Biochemist: The target is bacterial large ribosomal subunit protein uL22: MEAVAVARYVRMSPRKLRLVADEIRGYEVAEALDILKYTNKRAIEPIYKLIRSASANAQVKSEAVDTAKMYIKKILVDEGPILKRFRPRARGRAARIRKRTSHVTVVISD

The starting antibody Fv, numbered sequentially along each chain, is: VH: QVQLQQSGPELVRPGASVKISCKASGYSFGFLVMNWVKQRPGQGLEWIGWIFRLFIITKYNEKFKGKATLTVDKSSSTAFMQLSSLTSEDSAVYFCATHKHDGLAYWGQGTTVTVSS VL: DIVMTQAAFSNPVTLGTSASISCRSSKSLLDDEGLIRLYWYLQRPGQSPQLLIYRASNRLSGVPDRFSGSGSGTDFALRISRVEAEDVGVYYCGQHLDYTYTFGTGTKLELK

Computed backbone of the complex, before any changes:
Amino acid sequence: MEAVAVARYVRMSPRKLRLVADEIRGYEVAEALDILKYTNKRAIEPIYKLIRSASANAQVKSEAVDTAKMYIKKILVDEGPILKRFRPRARGRAARIRKRTSHVTVVISD
Amino acid sequence: QVQLQQSGPELVRPGASVKISCKASGYSFGFLVMNWVKQRPGQGLEWIGWIFRLFIITKYNEKFKGKATLTVDKSSSTAFMQLSSLTSEDSAVYFCATHKHDGLAYWGQGTTVTVSS
Amino acid sequence: DIVMTQAAFSNPVTLGTSASISCRSSKSLLDDEGLIRLYWYLQRPGQSPQLLIYRASNRLSGVPDRFSGSGSGTDFALRISRVEAEDVGVYYCGQHLDYTYTFGTGTKLELK
Repeated sequence: MEAVAVARYVRMSPRKLRLVADEIRGYEVAEALDILKYTNKRAIEPIYKLIRSASANAQVKSEAVDTAKMYIKKILVDEGPILKRFRPRARGRAARIRKRTSHVTVVISD
Repeated sequence: QVQLQQSGPELVRPGASVKISCKASGYSFGFLVMNWVKQRPGQGLEWIGWIFRLFIITKYNEKFKGKATLTVDKSSSTAFMQLSSLTSEDSAVYFCATHKHDGLAYWGQGTTVTVSS
Repeated sequence: DIVMTQAAFSNPVTLGTSASISCRSSKSLLDDEGLIRLYWYLQRPGQSPQLLIYRASNRLSGVPDRFSGSGSGTDFALRISRVEAEDVGVYYCGQHLDYTYTFGTGTKLELK
């Protein structure tokens, strides 16, 4: 059985998230969660939360499944839109700030 | 299976430094976090610290801050521990170890450091 | 700092009988995710330590089923049914709460 979770508009660059994703792909869910706690919290929180969401979705589908022994079958990081914000400056000038976003998809399987 | 191969024994003088290596091979997923553990002759295990190679993040036992420095070379799958300002208290066997199920499941063979004048 | 307490020696045992090794922590090892961060290691003479039990009660793959772990909170035990000669060595409990590590002082298992 499989369960999926998606996070859209994550305020973290695809490159940074892919570094994490590449290291945990194929791991048991419990191992991946333990490893993610060693990383920089800012970089791991979106992926950590997403894996937990996929585990919850699996539990909704099947009460009997041991989600800790499921494994990460897919983890995909796509580029999302660039968020543009204005920062006011003295005397009416404005400067744009560009923030990259990402969409992350996790599939776990037994 | 993950295998951890450590560098050979070291005989060093007080006040010097030594650098111990730990090379990972086999199924290398567990090399993301490398721990170091000290064991003095006839004594128990004492955790020194760990290094997370992905972002080069370290955590040290307070007792070893300033004594031990952990580094890693990603291209050779090798972790290093440097011990500085050596005293007789630093004479011990030093192990590298890495995780399975958040436990230290894979251990190197140990490196004996002997500090003598 | 979390202090891990073990007796230095277990009672000597006869081959084929059972042994029990106790470990006590200075605070609960239950983390905020409901996992018990207590681990058991064996160091045989002249060898590196070997992980036997993770998270208080789970045997690592390849560890014989005569080893079992139990306990919660601050009190833990490792039980060895049908002790064999290869089980001789020093048993350490270790904690991994908050990504720091503390080992007990070790309990030596001896044969009569």

Structural biologist: All the structures, and every verdict on whether a swap helps or hurts binding, are computed rather than measured.

Biochemist: Does VH F29->S improve binding to the target?

Structural biologist: No, it's predicted to be roughly neutral. This CDR-H1 phenylalanine has no lasting contact, and serine only grazes target D22 and E23. The starting design stays the running best.

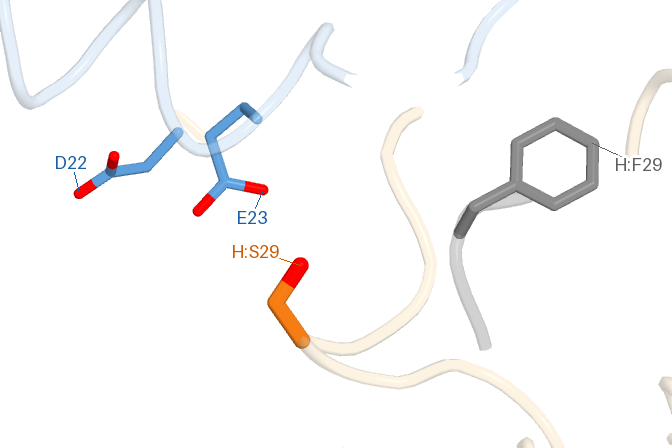
VH F29->S near target D22 and E23, with the old side chain gray, the new one orange and target residues blue. Here and below, any dashes link polar atoms that lie close in one sampled model; the description keeps to bonds found in a majority of the models.

Biochemist: Suppose someone swaps in VH L32->N/L54->A/I57->F. Is that an upgrade?

Structural biologist: No, a predicted downgrade. In CDR-H2, L54 rests against target E23 and I57 against target T39, while CDR-H1 L32 skims target Y27. The variant can't be placed reliably, so contacts can't explain the loss.

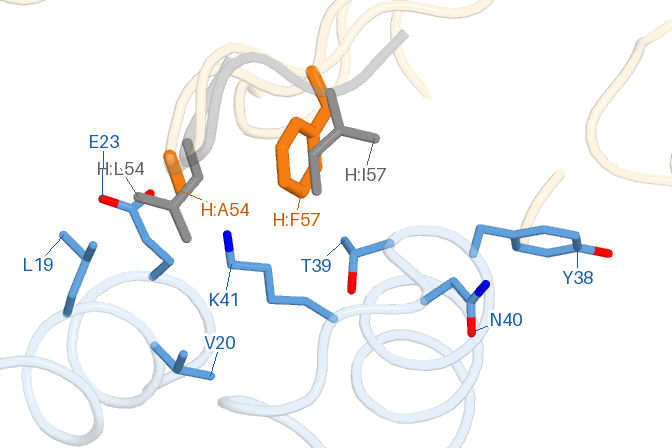
VH I57->F and L54->A with target L19, V20, E23 and Y38 to K41.

Biochemist: Any binding penalty from VH D102->A/VL D32->R?

Structural biologist: None predicted, and no bonus either, so neither is kept. In CDR-H3, D102 touches target D34 and hydrogen-bonds to target Y38; alanine instead makes a backbone hydrogen bond to target E31. The CDR-L1 arginine turns a faint contact with target K37 into a meeting of like charges.

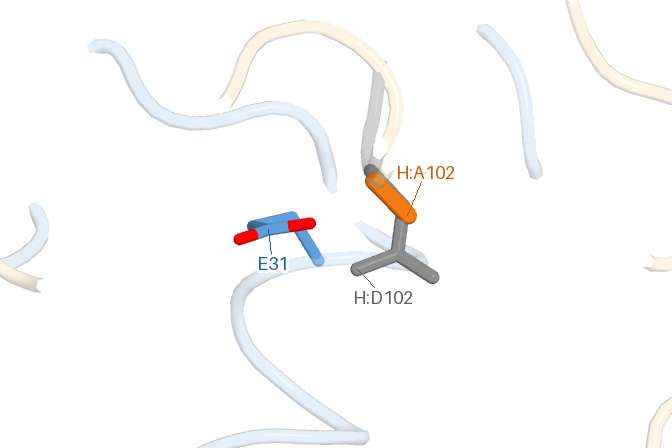
VH D102->A beside target E31.

Biochemist: Does VH F29->S/VL Y99->Q improve binding?

Structural biologist: Yes, in the prediction, and it becomes the running best. In CDR-L3, glutamine lies against target K37 and Y38 as tyrosine does, and VL D31 gains a salt bridge to that lysine. Serine alone is neutral, which points to the slimmer glutamine as the help, at least in this pairing.

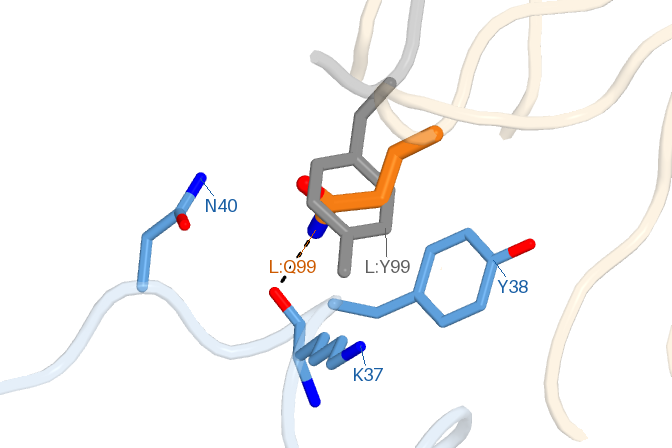
VL Y99->Q with target K37, Y38 and N40.

Biochemist: Would VH V33->P be an upgrade?

Structural biologist: No, a computed downgrade. This CDR-H1 position shifts from target Y38 to I35, and VH H99 loses its hydrogen bond to that tyrosine. VH L32 leaves target E23 and I35 for Y27, so the rigid proline may be displacing its neighbor.

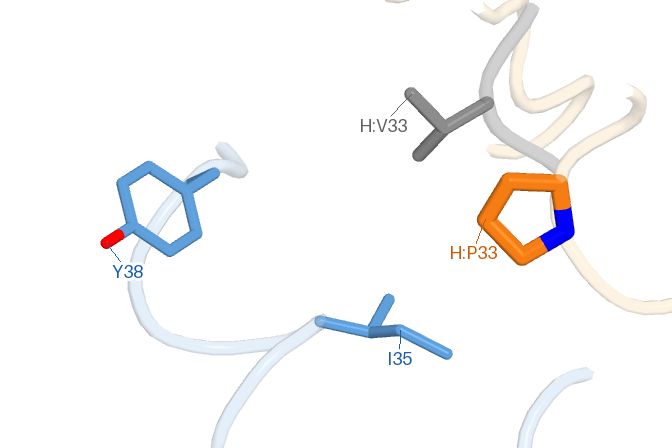
VH V33->P with target I35 and Y38.

Biochemist: Any penalty from VH V33->L/L54->N?

Structural biologist: Yes, a predicted penalty. Leucine still reaches target Y38. Asparagine hydrogen-bonds to target E23 but gives up the hydrophobic L19 and V20, and VH R53 loses its salt bridge to that glutamate. Lost nonpolar contact is plausible as a cause, though the swaps aren't separated.

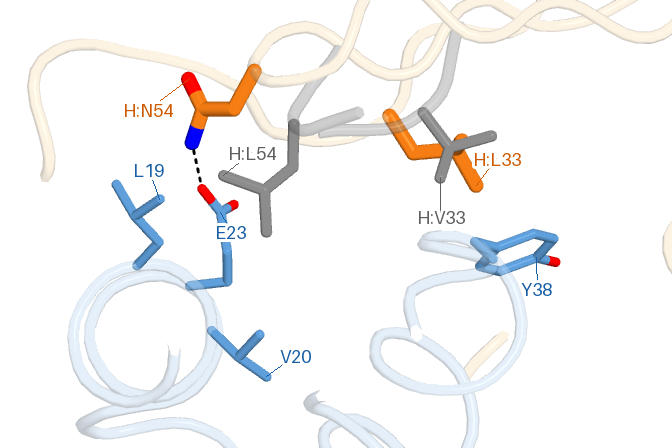
VH L54->N and V33->L with target L19, V20, E23 and Y38.

Biochemist: Does VH L32->K/V33->G improve binding?

Structural biologist: No, modelled binding gets worse. Lysine lies against target Y27 instead of E23 and I35, and glycine has no side chain to offer target Y38. VH H99 lets go of that tyrosine too, probably leaving it poorly covered.

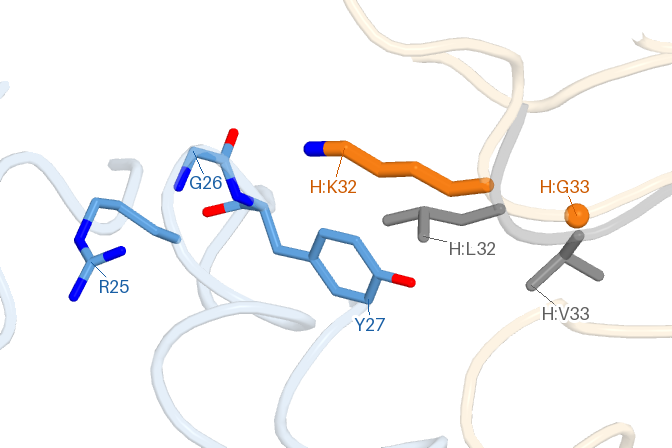
VH L32->K/V33->G near target R25, G26 and Y27.

Biochemist: Suppose the next step is VH F52->V/VL Q99->Y. An upgrade?

Structural biologist: No, a large predicted downgrade. In CDR-H2, F52 presses on target Y38 and T39, whereas valine hardly reaches the tyrosine. The VL reversion keeps its own contacts, but the bridge from VL D31 to target K37 disappears. Both swaps may contribute.

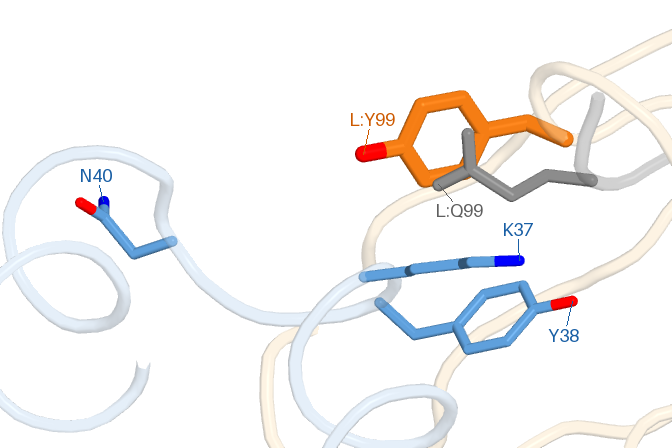
VL Q99->Y with target K37, Y38 and N40.

Biochemist: Any penalty from VH D102->Y?

Structural biologist: Yes, a large one is predicted. Aspartate sits against target D34 despite their like charges, while tyrosine only brushes target E31, and VH F55 loses target T39. Since alanine is tolerated in an earlier pair, I suspect the ring's bulk more than the missing charge.

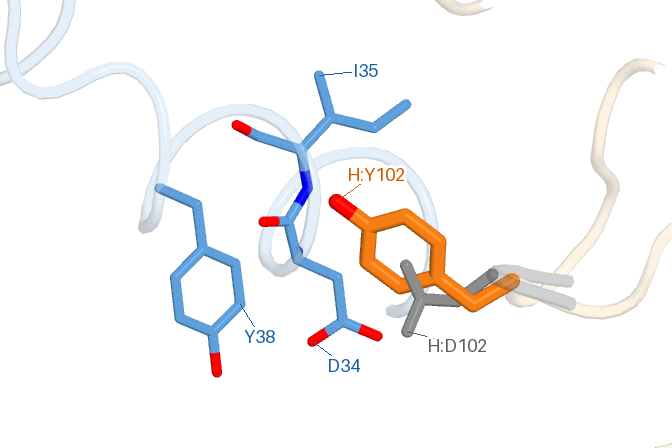
VH D102->Y with target D34, I35 and Y38.

Biochemist: Does VH L32->G/VH V33->P/VL R37->K improve binding?

Structural biologist: Yes, computed binding improves, and all three join the running best. Glycine surrenders leucine's packing on target E23 and I35, but VH G30 gains a backbone hydrogen bond to target Y27, and VH F52 and F55 reach target E23 and K16, respectively. The CDR-L1 lysine keeps the salt bridge to target D34 without arginine's closeness to the positive target K37.

Proline now holds target Y38, which it misses when introduced alone. A flexible glycine next door may accommodate it, but no single swap can take the credit.

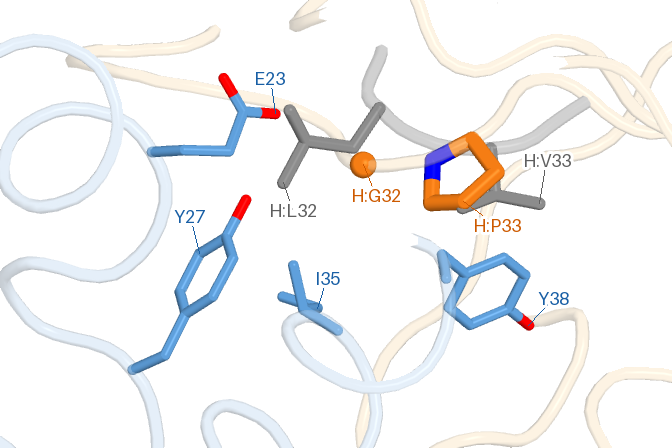
VH L32->G/V33->P with target E23, Y27, I35 and Y38.

Biochemist: Would swapping in VH G30->N/F52->I be an upgrade?

Structural biologist: No, a steep predicted downgrade. Asparagine preserves the backbone bond to target Y27. Phenylalanine spans target E23, I35, Y38 and T39, and isoleucine retains only I35. That makes the missing ring the likelier cause, though it isn't isolated.

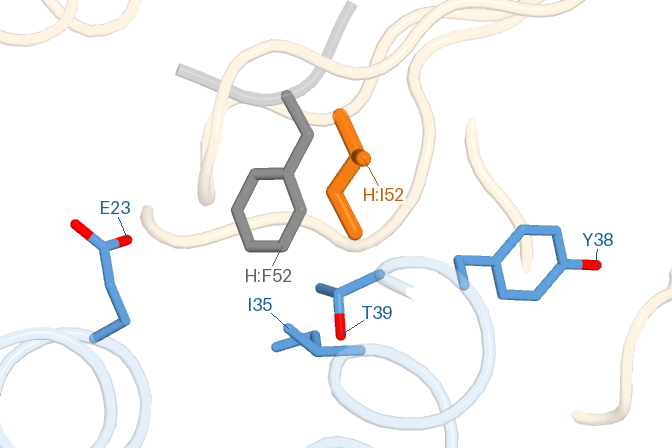
VH F52->I with target E23, I35, Y38 and T39.

Biochemist: Any penalty from VH F55->R?

Structural biologist: Yes, a heavy predicted penalty. This CDR-H2 ring nestles against target K16, V20 and T39. A positive charge probably suits neither the lysine nor the valine, but there is no trustworthy structure of the variant to confirm that.

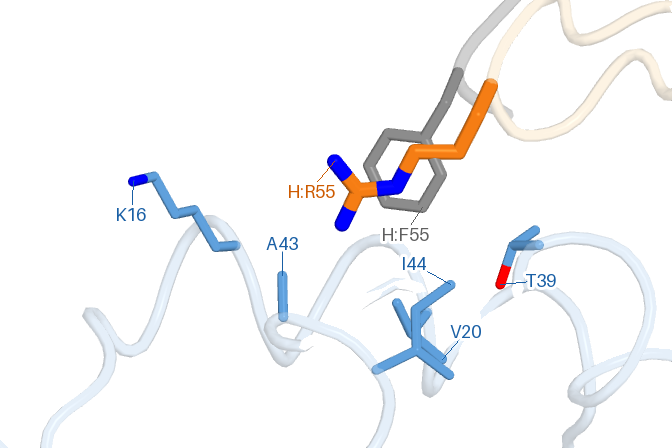
VH F55->R with target K16, V20, T39, A43 and I44.

Biochemist: Does VH F52->M improve binding?

Structural biologist: No, it's expected to make binding worse. Methionine keeps target I35, Y38 and T39 but loses E23. A flexible hydrophobic chain seems only a partial substitute for a broad, flat ring.

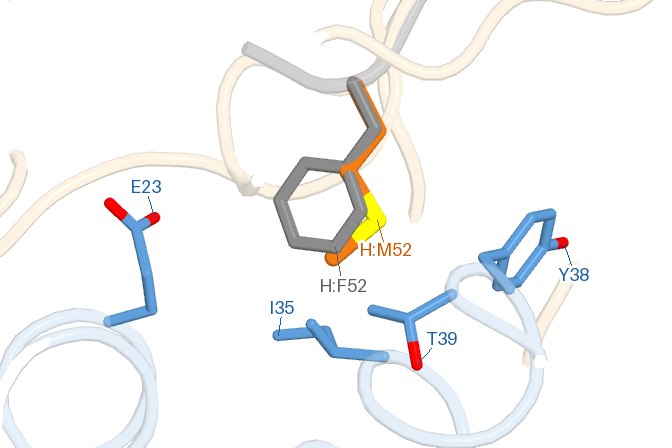
VH F52->M with target E23, I35, Y38 and T39.

Biochemist: Suppose someone swaps in VH F55->P. Is that an upgrade?

Structural biologist: No, a large computed downgrade. Proline retains target T39 but loses K16 and V20, and VH F52 slips off target E23. It is probably too short for this patch and may also bend the loop.

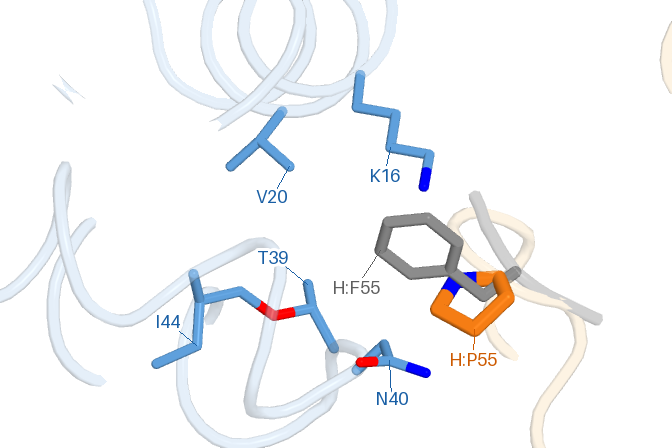
VH F55->P with target K16, V20, T39, N40 and I44.

Biochemist: Any penalty from VH G32->W/D102->I?

Structural biologist: Yes, a modelled penalty. Tryptophan adds packing and a hydrogen bond to target Y27, and isoleucine still meets target D34. However, VH G30 loses its backbone bond to that tyrosine, and VH F55 loses target K16. The new contacts may displace better ones, with either swap responsible.

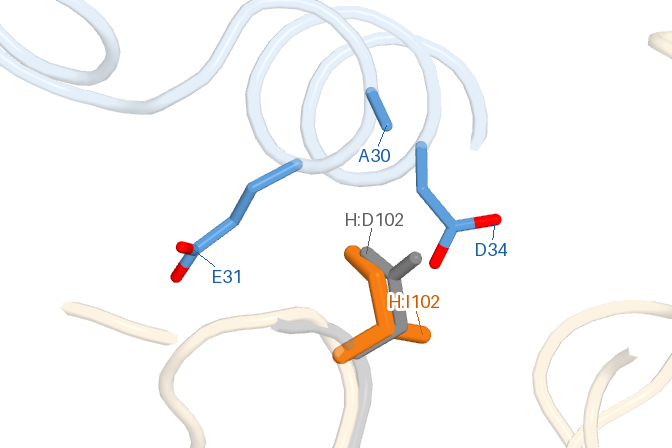
VH D102->I with target A30, E31 and D34.

Biochemist: Does VH W50->F improve binding?

Structural biologist: Yes, it's predicted to, and it is kept. Both rings at this CDR-H2 position lie against target Y38, so the contacts don't explain the gain. The smaller one may simply fit more comfortably.

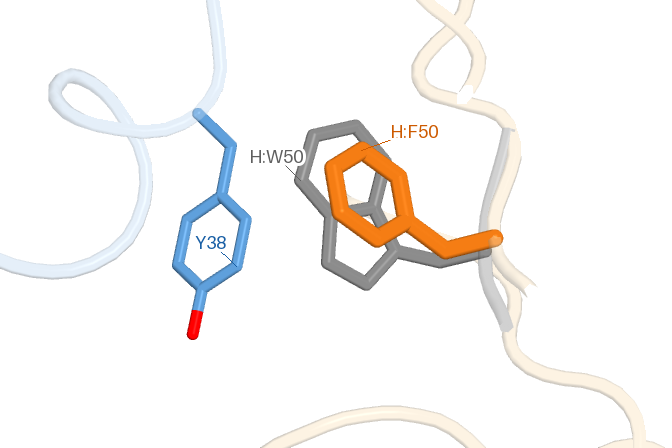
VH W50->F beside target Y38.

Biochemist: Which design is best overall?

Structural biologist: The one carrying VH F29->S/L32->G/V33->P/W50->F and VL R37->K/Y99->Q. It is predicted to bind far better than the start, with a confidently modelled interface: VH: QVQLQQSGPELVRPGASVKISCKASGYSSGFGPMNWVKQRPGQGLEWIGFIFRLFIITKYNEKFKGKATLTVDKSSSTAFMQLSSLTSEDSAVYFCATHKHDGLAYWGQGTTVTVSS VL: DIVMTQAAFSNPVTLGTSASISCRSSKSLLDDEGLIKLYWYLQRPGQSPQLLIYRASNRLSGVPDRFSGSGSGTDFALRISRVEAEDVGVYYCGQHLDQTYTFGTGTKLELK

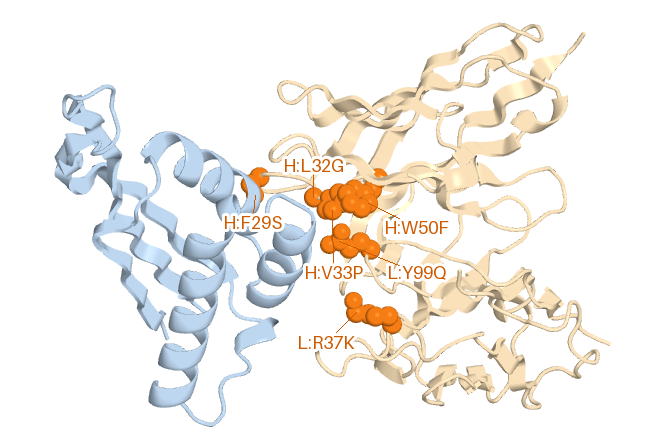
The final complex, target pale blue and binder pale orange, with side chains that differ from the start as orange spheres.

Biochemist: So what does this target want from a binder?

Structural biologist: The predictions favor enclosing target Y38, here with VH P33, F50, F52, H99 and D102, plus VL H96 and Q99. They also favor hydrophobic cover over target V20 and T39 from VH L54 and F55. Phenylalanine beats every alternative tried at VH 50, 52 and 55.

Around that core, the favored design has small CDR-H1 residues, with VH S28, S29 and G30 hydrogen-bonding along target E23, R25 and Y27. Opposite charges pair up too: VH R53 with target E23, VH K100 with target E28, VL R55 with target D34, and VL E33 with target K37.

The predictions argue against losing the rings at VH 52 or 55, putting tyrosine at VH 102, or introducing VH P33 on its own.